# Reading an antibody interface with a profilin-A-like protein

The starting design was an antibody Fv, modelled against two helices and neighbouring loops of a profilin-A-like protein from Haliotis. Residues are numbered sequentially along its heavy chain (HC), its light chain (LC) and the target.

Target sequence: MSSSWENWATSCLTTGAAKQQASHHAGVFGLDGSVWGATDEVAREIPKDFFMTVSTIMSGGPGAGKLKIKDKSYITIRSDANLLIAKSGAGGMTVSKSKQTYVIGLYDDESVQPSNNCLAVTSICDALKDCGY

Starting design: VH: DVQLQESGPSLVKPSQTLSLTCSVTGDSIIYKFWSWIRKFPGNRLEYMGFVLPFGITFYNPSLKSRISITRDTSKNQYYLDLNSVTTEDTATYYCANGSLEYWGQGTLVTVSA VL: DIVLTQSPATLSVTPGNSVSLSCRASQSVRDNLHWYQQKSHESPRLLIKYATERLSGIPSRFSGSGSGTDFTLSINSVETEDFGMYFCQQMGPELSTFGGGTKLEIK

The predicted pose of the binder on its target:
Amino acid sequence: MSSSWENWATSCLTTGAAKQQASHHAGVFGLDGSVWGATDEVAREIPKDFFMTVSTIMSGGPGAGKLKIKDKSYITIRSDANLLIAKSGAGGMTVSKSKQTYVIGLYDDESVQPSNNCLAVTSICDALKDCGY
Amino acid sequence: DVQLQESGPSLVKPSQTLSLTCSVTGDSIIYKFWSWIRKFPGNRLEYMGFVLPFGITFYNPSLKSRISITRDTSKNQYYLDLNSVTTEDTATYYCANGSLEYWGQGTLVTVSA
Amino acid sequence: DIVLTQSPATLSVTPGNSVSLSCRASQSVRDNLHWYQQKSHESPRLLIKYATERLSGIPSRFSGSGSGTDFTLSINSVETEDFGMYFCQQMGPELSTFGGGTKLEIK
């Protein structure tokens, strides 16, 4: 059954008028790391402790070298209180924080431009903020 | 400062398609979500649906077979099409931004033979 | 669907008196409940967002309270420009819903 949260996550997969690929895997999570919606099992299985590491990095705390999803390690490129951009080889991620959620988009290879990934994830997270989430 | 304005016919015959345009100024429509709402005689408000960034739509289930929301980002406009209208679709139609803070002025559409 | 029930349907008041308008949700909406005013021939105007947050430019005589399922809009010392319709609204993940409204009219 498709939930409304899965539709929000799906909206992170493409961006722009040409519907360019922006993420290979996406999800909407509560601030406690609980899954609200996910596009696939890769996103659904992101562990809760990943989001604790994200929270630490966004708060300006130590977290470099600990940003992992299963056996992939990510290097933080940019972070602030509500945004995290990170890379793992040709792949990467954007995480954006709203009042009640983290919105995350992962990409696996160079077929996704990092700027498209960031744009898709932040645009959807901003829309959730406008809905009170 | 975001401004929205509805345009379209004020009179539509039964069985036809009601088509409205919302023109948005003061912000780009591509990266935000945008809504259509209507108010029936008797002051009942109904949320009709919205379009998310990049074109994904959500529709009120009561309208799902009849409603289409589309957009043209080059004109900074988004659209409502409501198929197979009846007199029960007579209402004032509003476009609004996602947080429902900014509304158009509203346009009364009467469905009458 | 989340049903919002507003009461009373009509509220008659003499200017200068204070009133309270009720909105009850069929299930918890946490604080994601918003209040609108609509005067004749005007578009809805957002007064209070997130149950209690008055928008800039809204007179301080308007206040909101409540959380979960029971919400109140209070107007202290009603003025003549306050007469009109008042709606509560909740924002769901796919669909917003509105209450049936309360008409505030002069006694």

The HC loops covered target Trp8 and the helical face around target Ser123 and Ala127. The LC met both ends of the target chain, and LC Asp31 formed a salt bridge with target Lys99. All structures and binding outcomes here were computed, not measured.

Each trial made one swap in the template, meaning the best design so far.

## 1. HC p.Leu52Ala

With HC p.Leu52Ala, predicted binding got far worse. The CDR-H2 leucine had rested against target Trp8, whereas the alanine variant could not be placed reliably on the target. A methyl group probably left too little nonpolar surface against the indole ring. The template was unchanged.

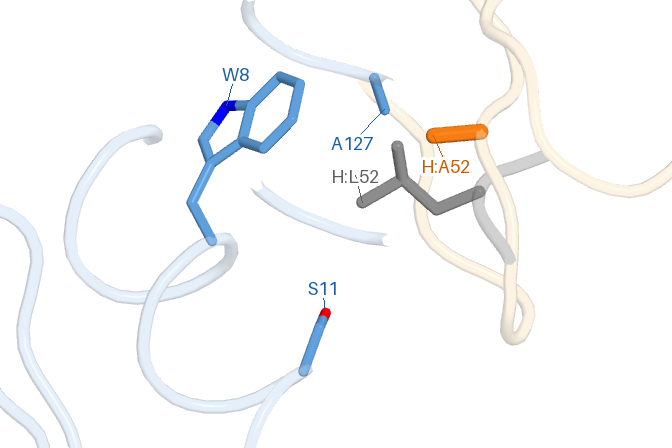
HC p.Leu52Ala is shown with target Trp8, Ser11 and Ala127, with the old side chain gray, the new one orange and target residues blue. In every panel, a dashed line is a polar contact in that particular model; the text follows the consensus of the predictions, so the two can differ.

## 2. LC p.Glu94Ser

LC p.Glu94Ser rendered the binder more potent in the prediction. The CDR-L3 glutamate had touched target Ser4 and hydrogen-bonded to target Asn7; serine merely grazed Ser4. HC Phe58 gained contact with Ser4, while HC Ser99 lost target Asp130 and LC Met91 lost its backbone hydrogen bond to target Tyr133. Perhaps a small, neutral residue was easier to accommodate, though the contacts did not explain the gain. This variant became the template.

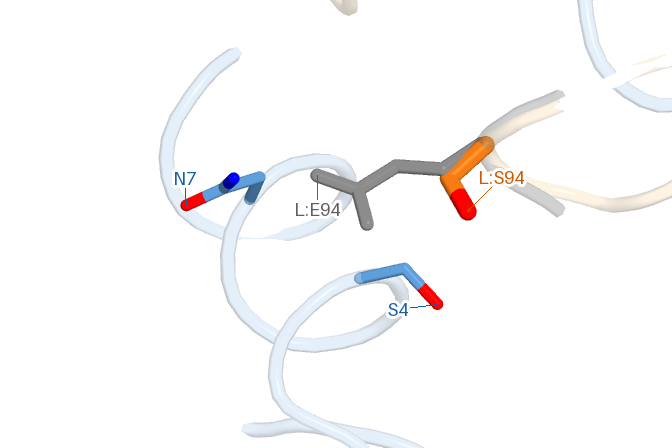
LC p.Glu94Ser is shown with target Ser4 and Asn7.

## 3. LC p.Met91Arg

Under LC p.Met91Arg, the modelled interface became weaker. Methionine in CDR-L3 had lain against target Cys131. Arginine kept that contact and added a hydrogen bond to the backbone of target Asp130, which may not have repaid the cost of partly burying a charge. Methionine stayed.

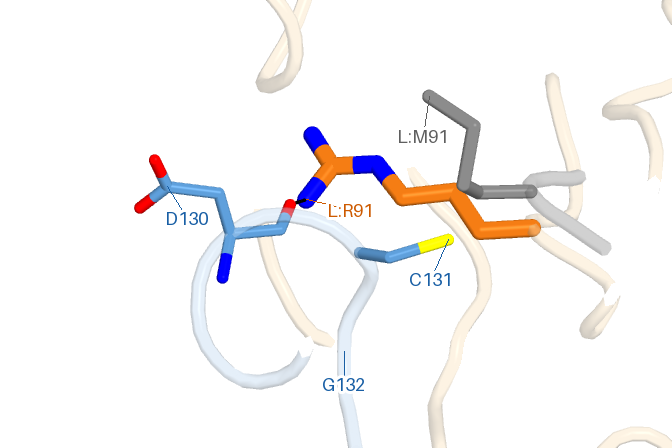
LC p.Met91Arg is shown with target Asp130, Cys131 and Gly132.

## 4. HC p.Pro53Ile

The binder with HC p.Pro53Ile was a far weaker predicted hit than the template. The CDR-H2 proline had nestled against target Ser123, Ile124 and Ala127; isoleucine yielded no trustworthy complex. Proline both offers a compact surface and restrains the backbone, and either loss could have mattered. The swap was dropped.

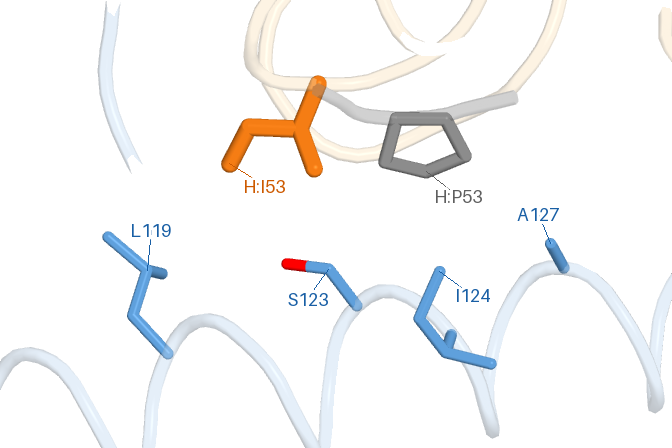
HC p.Pro53Ile is shown with target Leu119, Ser123, Ile124 and Ala127.

## 5. HC p.Pro53His

When it came to HC p.Pro53His, computed binding got far worse. Proline's fit on the target helix again gave way to an uncertain placement. Histidine's larger, polar ring apparently could not supply the same shape or loop geometry. Proline remained.

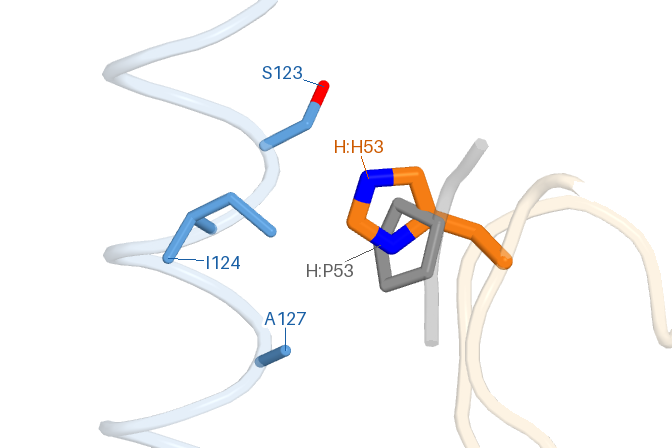
HC p.Pro53His is shown with target Ser123, Ile124 and Ala127.

## 6. HC p.Phe58Ile

HC p.Phe58Ile made the binder more potent in the model. The CDR-H2 phenylalanine had touched target Ser4, Asn7 and Trp8, while isoleucine retained only Asn7. The smaller side chain may have eased crowding, although the contacts alone could not establish that. The swap joined LC Ser94 in the template.

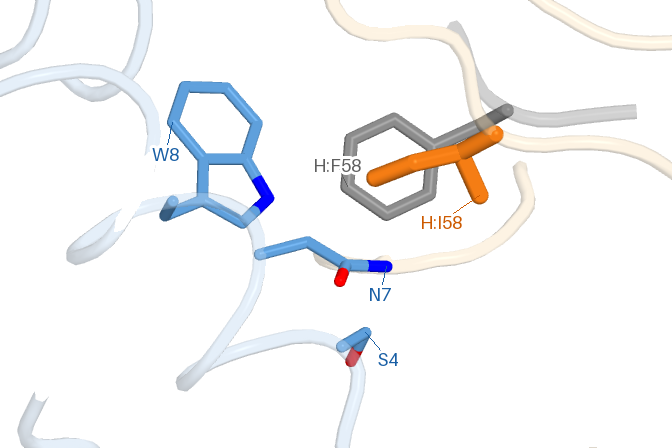
HC p.Phe58Ile is shown with target Ser4, Asn7 and Trp8.

## 7. LC p.Met91Arg

Under LC p.Met91Arg, now in the template carrying HC Ile58, the predicted interface became far weaker. Arginine again preserved methionine's contact with target Cys131 and bonded to the backbone of target Asp130, but HC Ile56 also lost target Thr10. Losses in both backgrounds suggested that this site preferred a neutral side chain. The template stood.

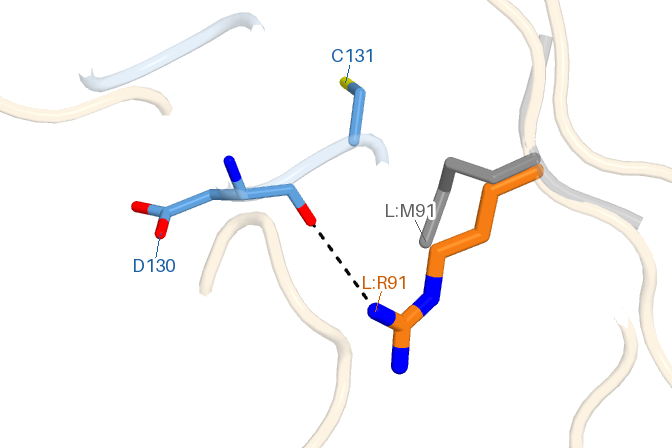
LC p.Met91Arg is shown with target Asp130 and Cys131.

## 8. LC p.Arg30Ser

The binder with LC p.Arg30Ser was a comparable predicted hit to the template. The CDR-L1 arginine had hydrogen-bonded to target Gln100, and serine made no lasting contact. That bond seemed to contribute little, as often happens where water can replace a partner. The swap was not carried forward.

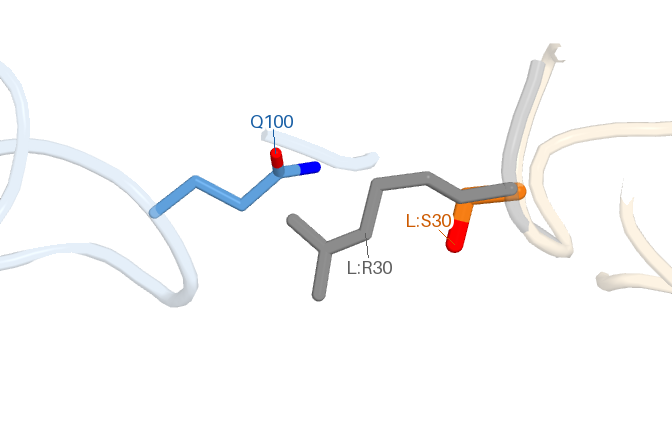
LC p.Arg30Ser is shown with target Gln100.

## 9. LC p.Pro93Leu

With LC p.Pro93Leu, modelled binding got worse. The CDR-L3 proline had touched target Trp5 and Tyr133, with a backbone hydrogen bond to target Trp8. Leucine touched all these residues but lost the bond. Elsewhere, HC Phe54 gained target Gly16, the LC Ser94 backbone bonded to target Ser4, and HC Ile56 lost target Thr10. Proline, which was kept, probably held the loop in a more suitable shape.

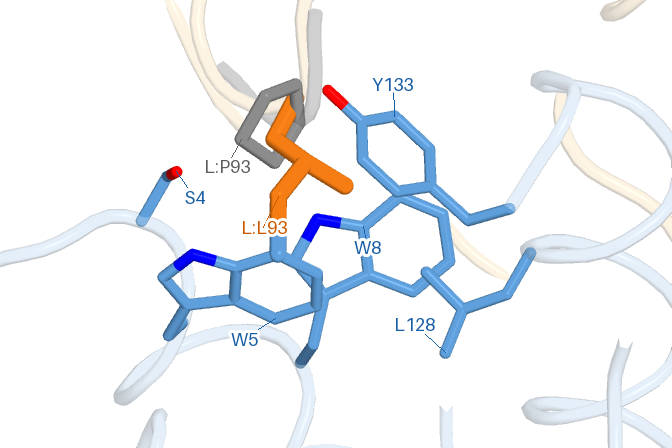
LC p.Pro93Leu is shown with target Ser4, Trp5, Trp8, Leu128 and Tyr133.

## 10. HC p.Pro53Ala

HC p.Pro53Ala rendered the binder far less potent in the prediction. Where proline had fitted against target Ser123, Ile124 and Ala127, alanine gave no dependable binding arrangement. Excess bulk therefore could not explain every loss at this position; proline's particular shape or rigidity was the likelier requirement. The template did not change.

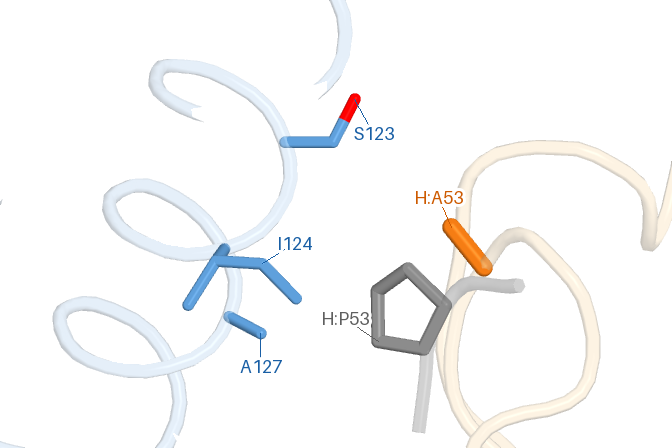
HC p.Pro53Ala is shown with target Ser123, Ile124 and Ala127, with the variant laid onto the earlier design's pose.

## 11. HC p.Phe33Leu

Under HC p.Phe33Leu, the computed interface became stronger. The CDR-H1 phenylalanine had lain against target Ala127, Asp130 and Cys131. Leucine kept Ala127, gave up the others and reached target Trp8. Meanwhile, LC Asn32 gained contact with target Gly132, and LC Met91 recovered its backbone hydrogen bond to target Tyr133. The smaller, branched side chain may have bridged the helices while letting the LC settle. The swap entered the template.

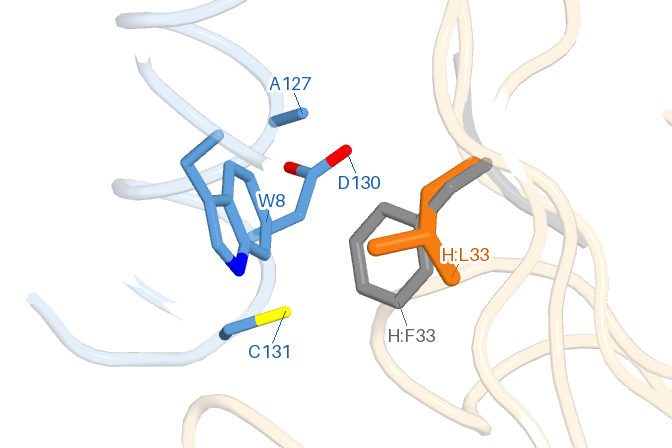
HC p.Phe33Leu is shown with target Trp8, Ala127, Asp130 and Cys131.

## 12. LC p.Gly92Tyr

The binder with LC p.Gly92Tyr was a weaker predicted hit than the template. Glycine and tyrosine alike only brushed target Tyr133, so contacts did not explain the loss. CDR-L3 may have needed the backbone angles that glycine allows. Glycine stayed.

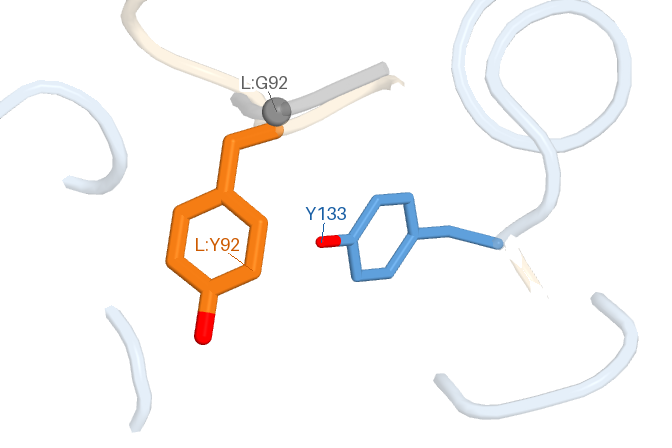
LC p.Gly92Tyr is shown with target Tyr133.

## 13. HC p.Ile56Arg

When it came to HC p.Ile56Arg, predicted binding stayed about where it was. The CDR-H2 isoleucine had touched target Asn7, Thr10 and Ser11; arginine kept all but Ser11. Its long carbon stem could plausibly stand in for isoleucine on this polar surface. The template kept isoleucine.

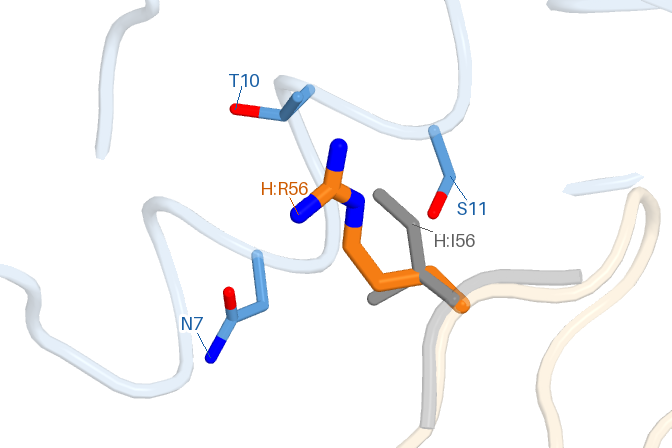
HC p.Ile56Arg is shown with target Asn7, Thr10 and Ser11.

## 14. HC p.Ser99Tyr

HC p.Ser99Tyr left the binder less potent in the model. Serine in CDR-H3 had touched target Asp130, and so did tyrosine. The ring added bulk without finding a new partner, though the contacts revealed no clear cause for the decline. Serine was retained.

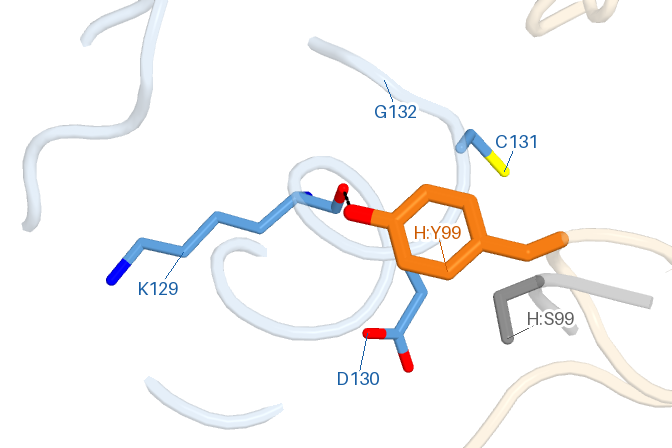
HC p.Ser99Tyr is shown with target Lys129, Asp130, Cys131 and Gly132.

## The resulting design and the target's preferences

The best design carried HC p.Phe33Leu + HC p.Phe58Ile + LC p.Glu94Ser. It was predicted to bind far better than the start, with a confidently modelled interface.

Final design: VH: DVQLQESGPSLVKPSQTLSLTCSVTGDSIIYKLWSWIRKFPGNRLEYMGFVLPFGITIYNPSLKSRISITRDTSKNQYYLDLNSVTTEDTATYYCANGSLEYWGQGTLVTVSA VL: DIVLTQSPATLSVTPGNSVSLSCRASQSVRDNLHWYQQKSHESPRLLIKYATERLSGIPSRFSGSGSGTDFTLSINSVETEDFGMYFCQQMGPSLSTFGGGTKLEIK

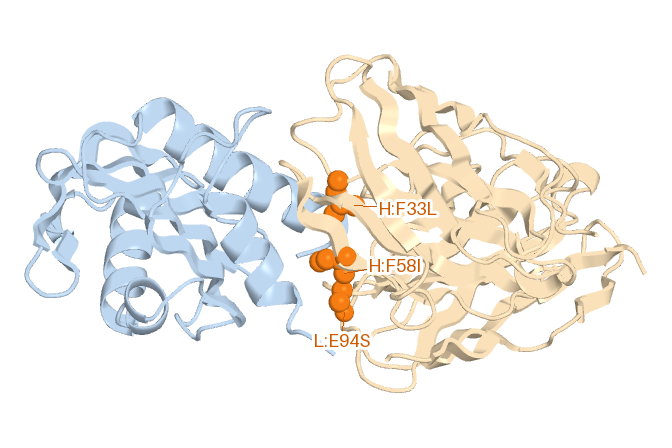
The whole final complex is shown with the target pale blue, the binder pale orange and the side chains that differ from the start as orange spheres.

The predictions favored a snug nonpolar core, with leucines at HC 33 and 52 against target Trp8 and proline at HC 53 against target Ser123, Ile124 and Ala127. In CDR-L3, they favored neutral Met91 against target Cys131, followed by flexible Gly92, rigid Pro93 and small Ser94. HC 58 did better with isoleucine than phenylalanine, while LC 30 and HC 56 tolerated the swaps tried. HC Tyr31, Phe50 and Phe54 supplied aromatic packing, and LC Asp31, Asn32 and Tyr50 supplied polar bonds, but these went untested.

The predictions argued against replacing either proline, trimming HC Leu52 to alanine, placing arginine at LC 91, or adding tyrosine at LC 92 or HC 99. Overall, they favored well-fitting side chains over extra bulk or extra contacts.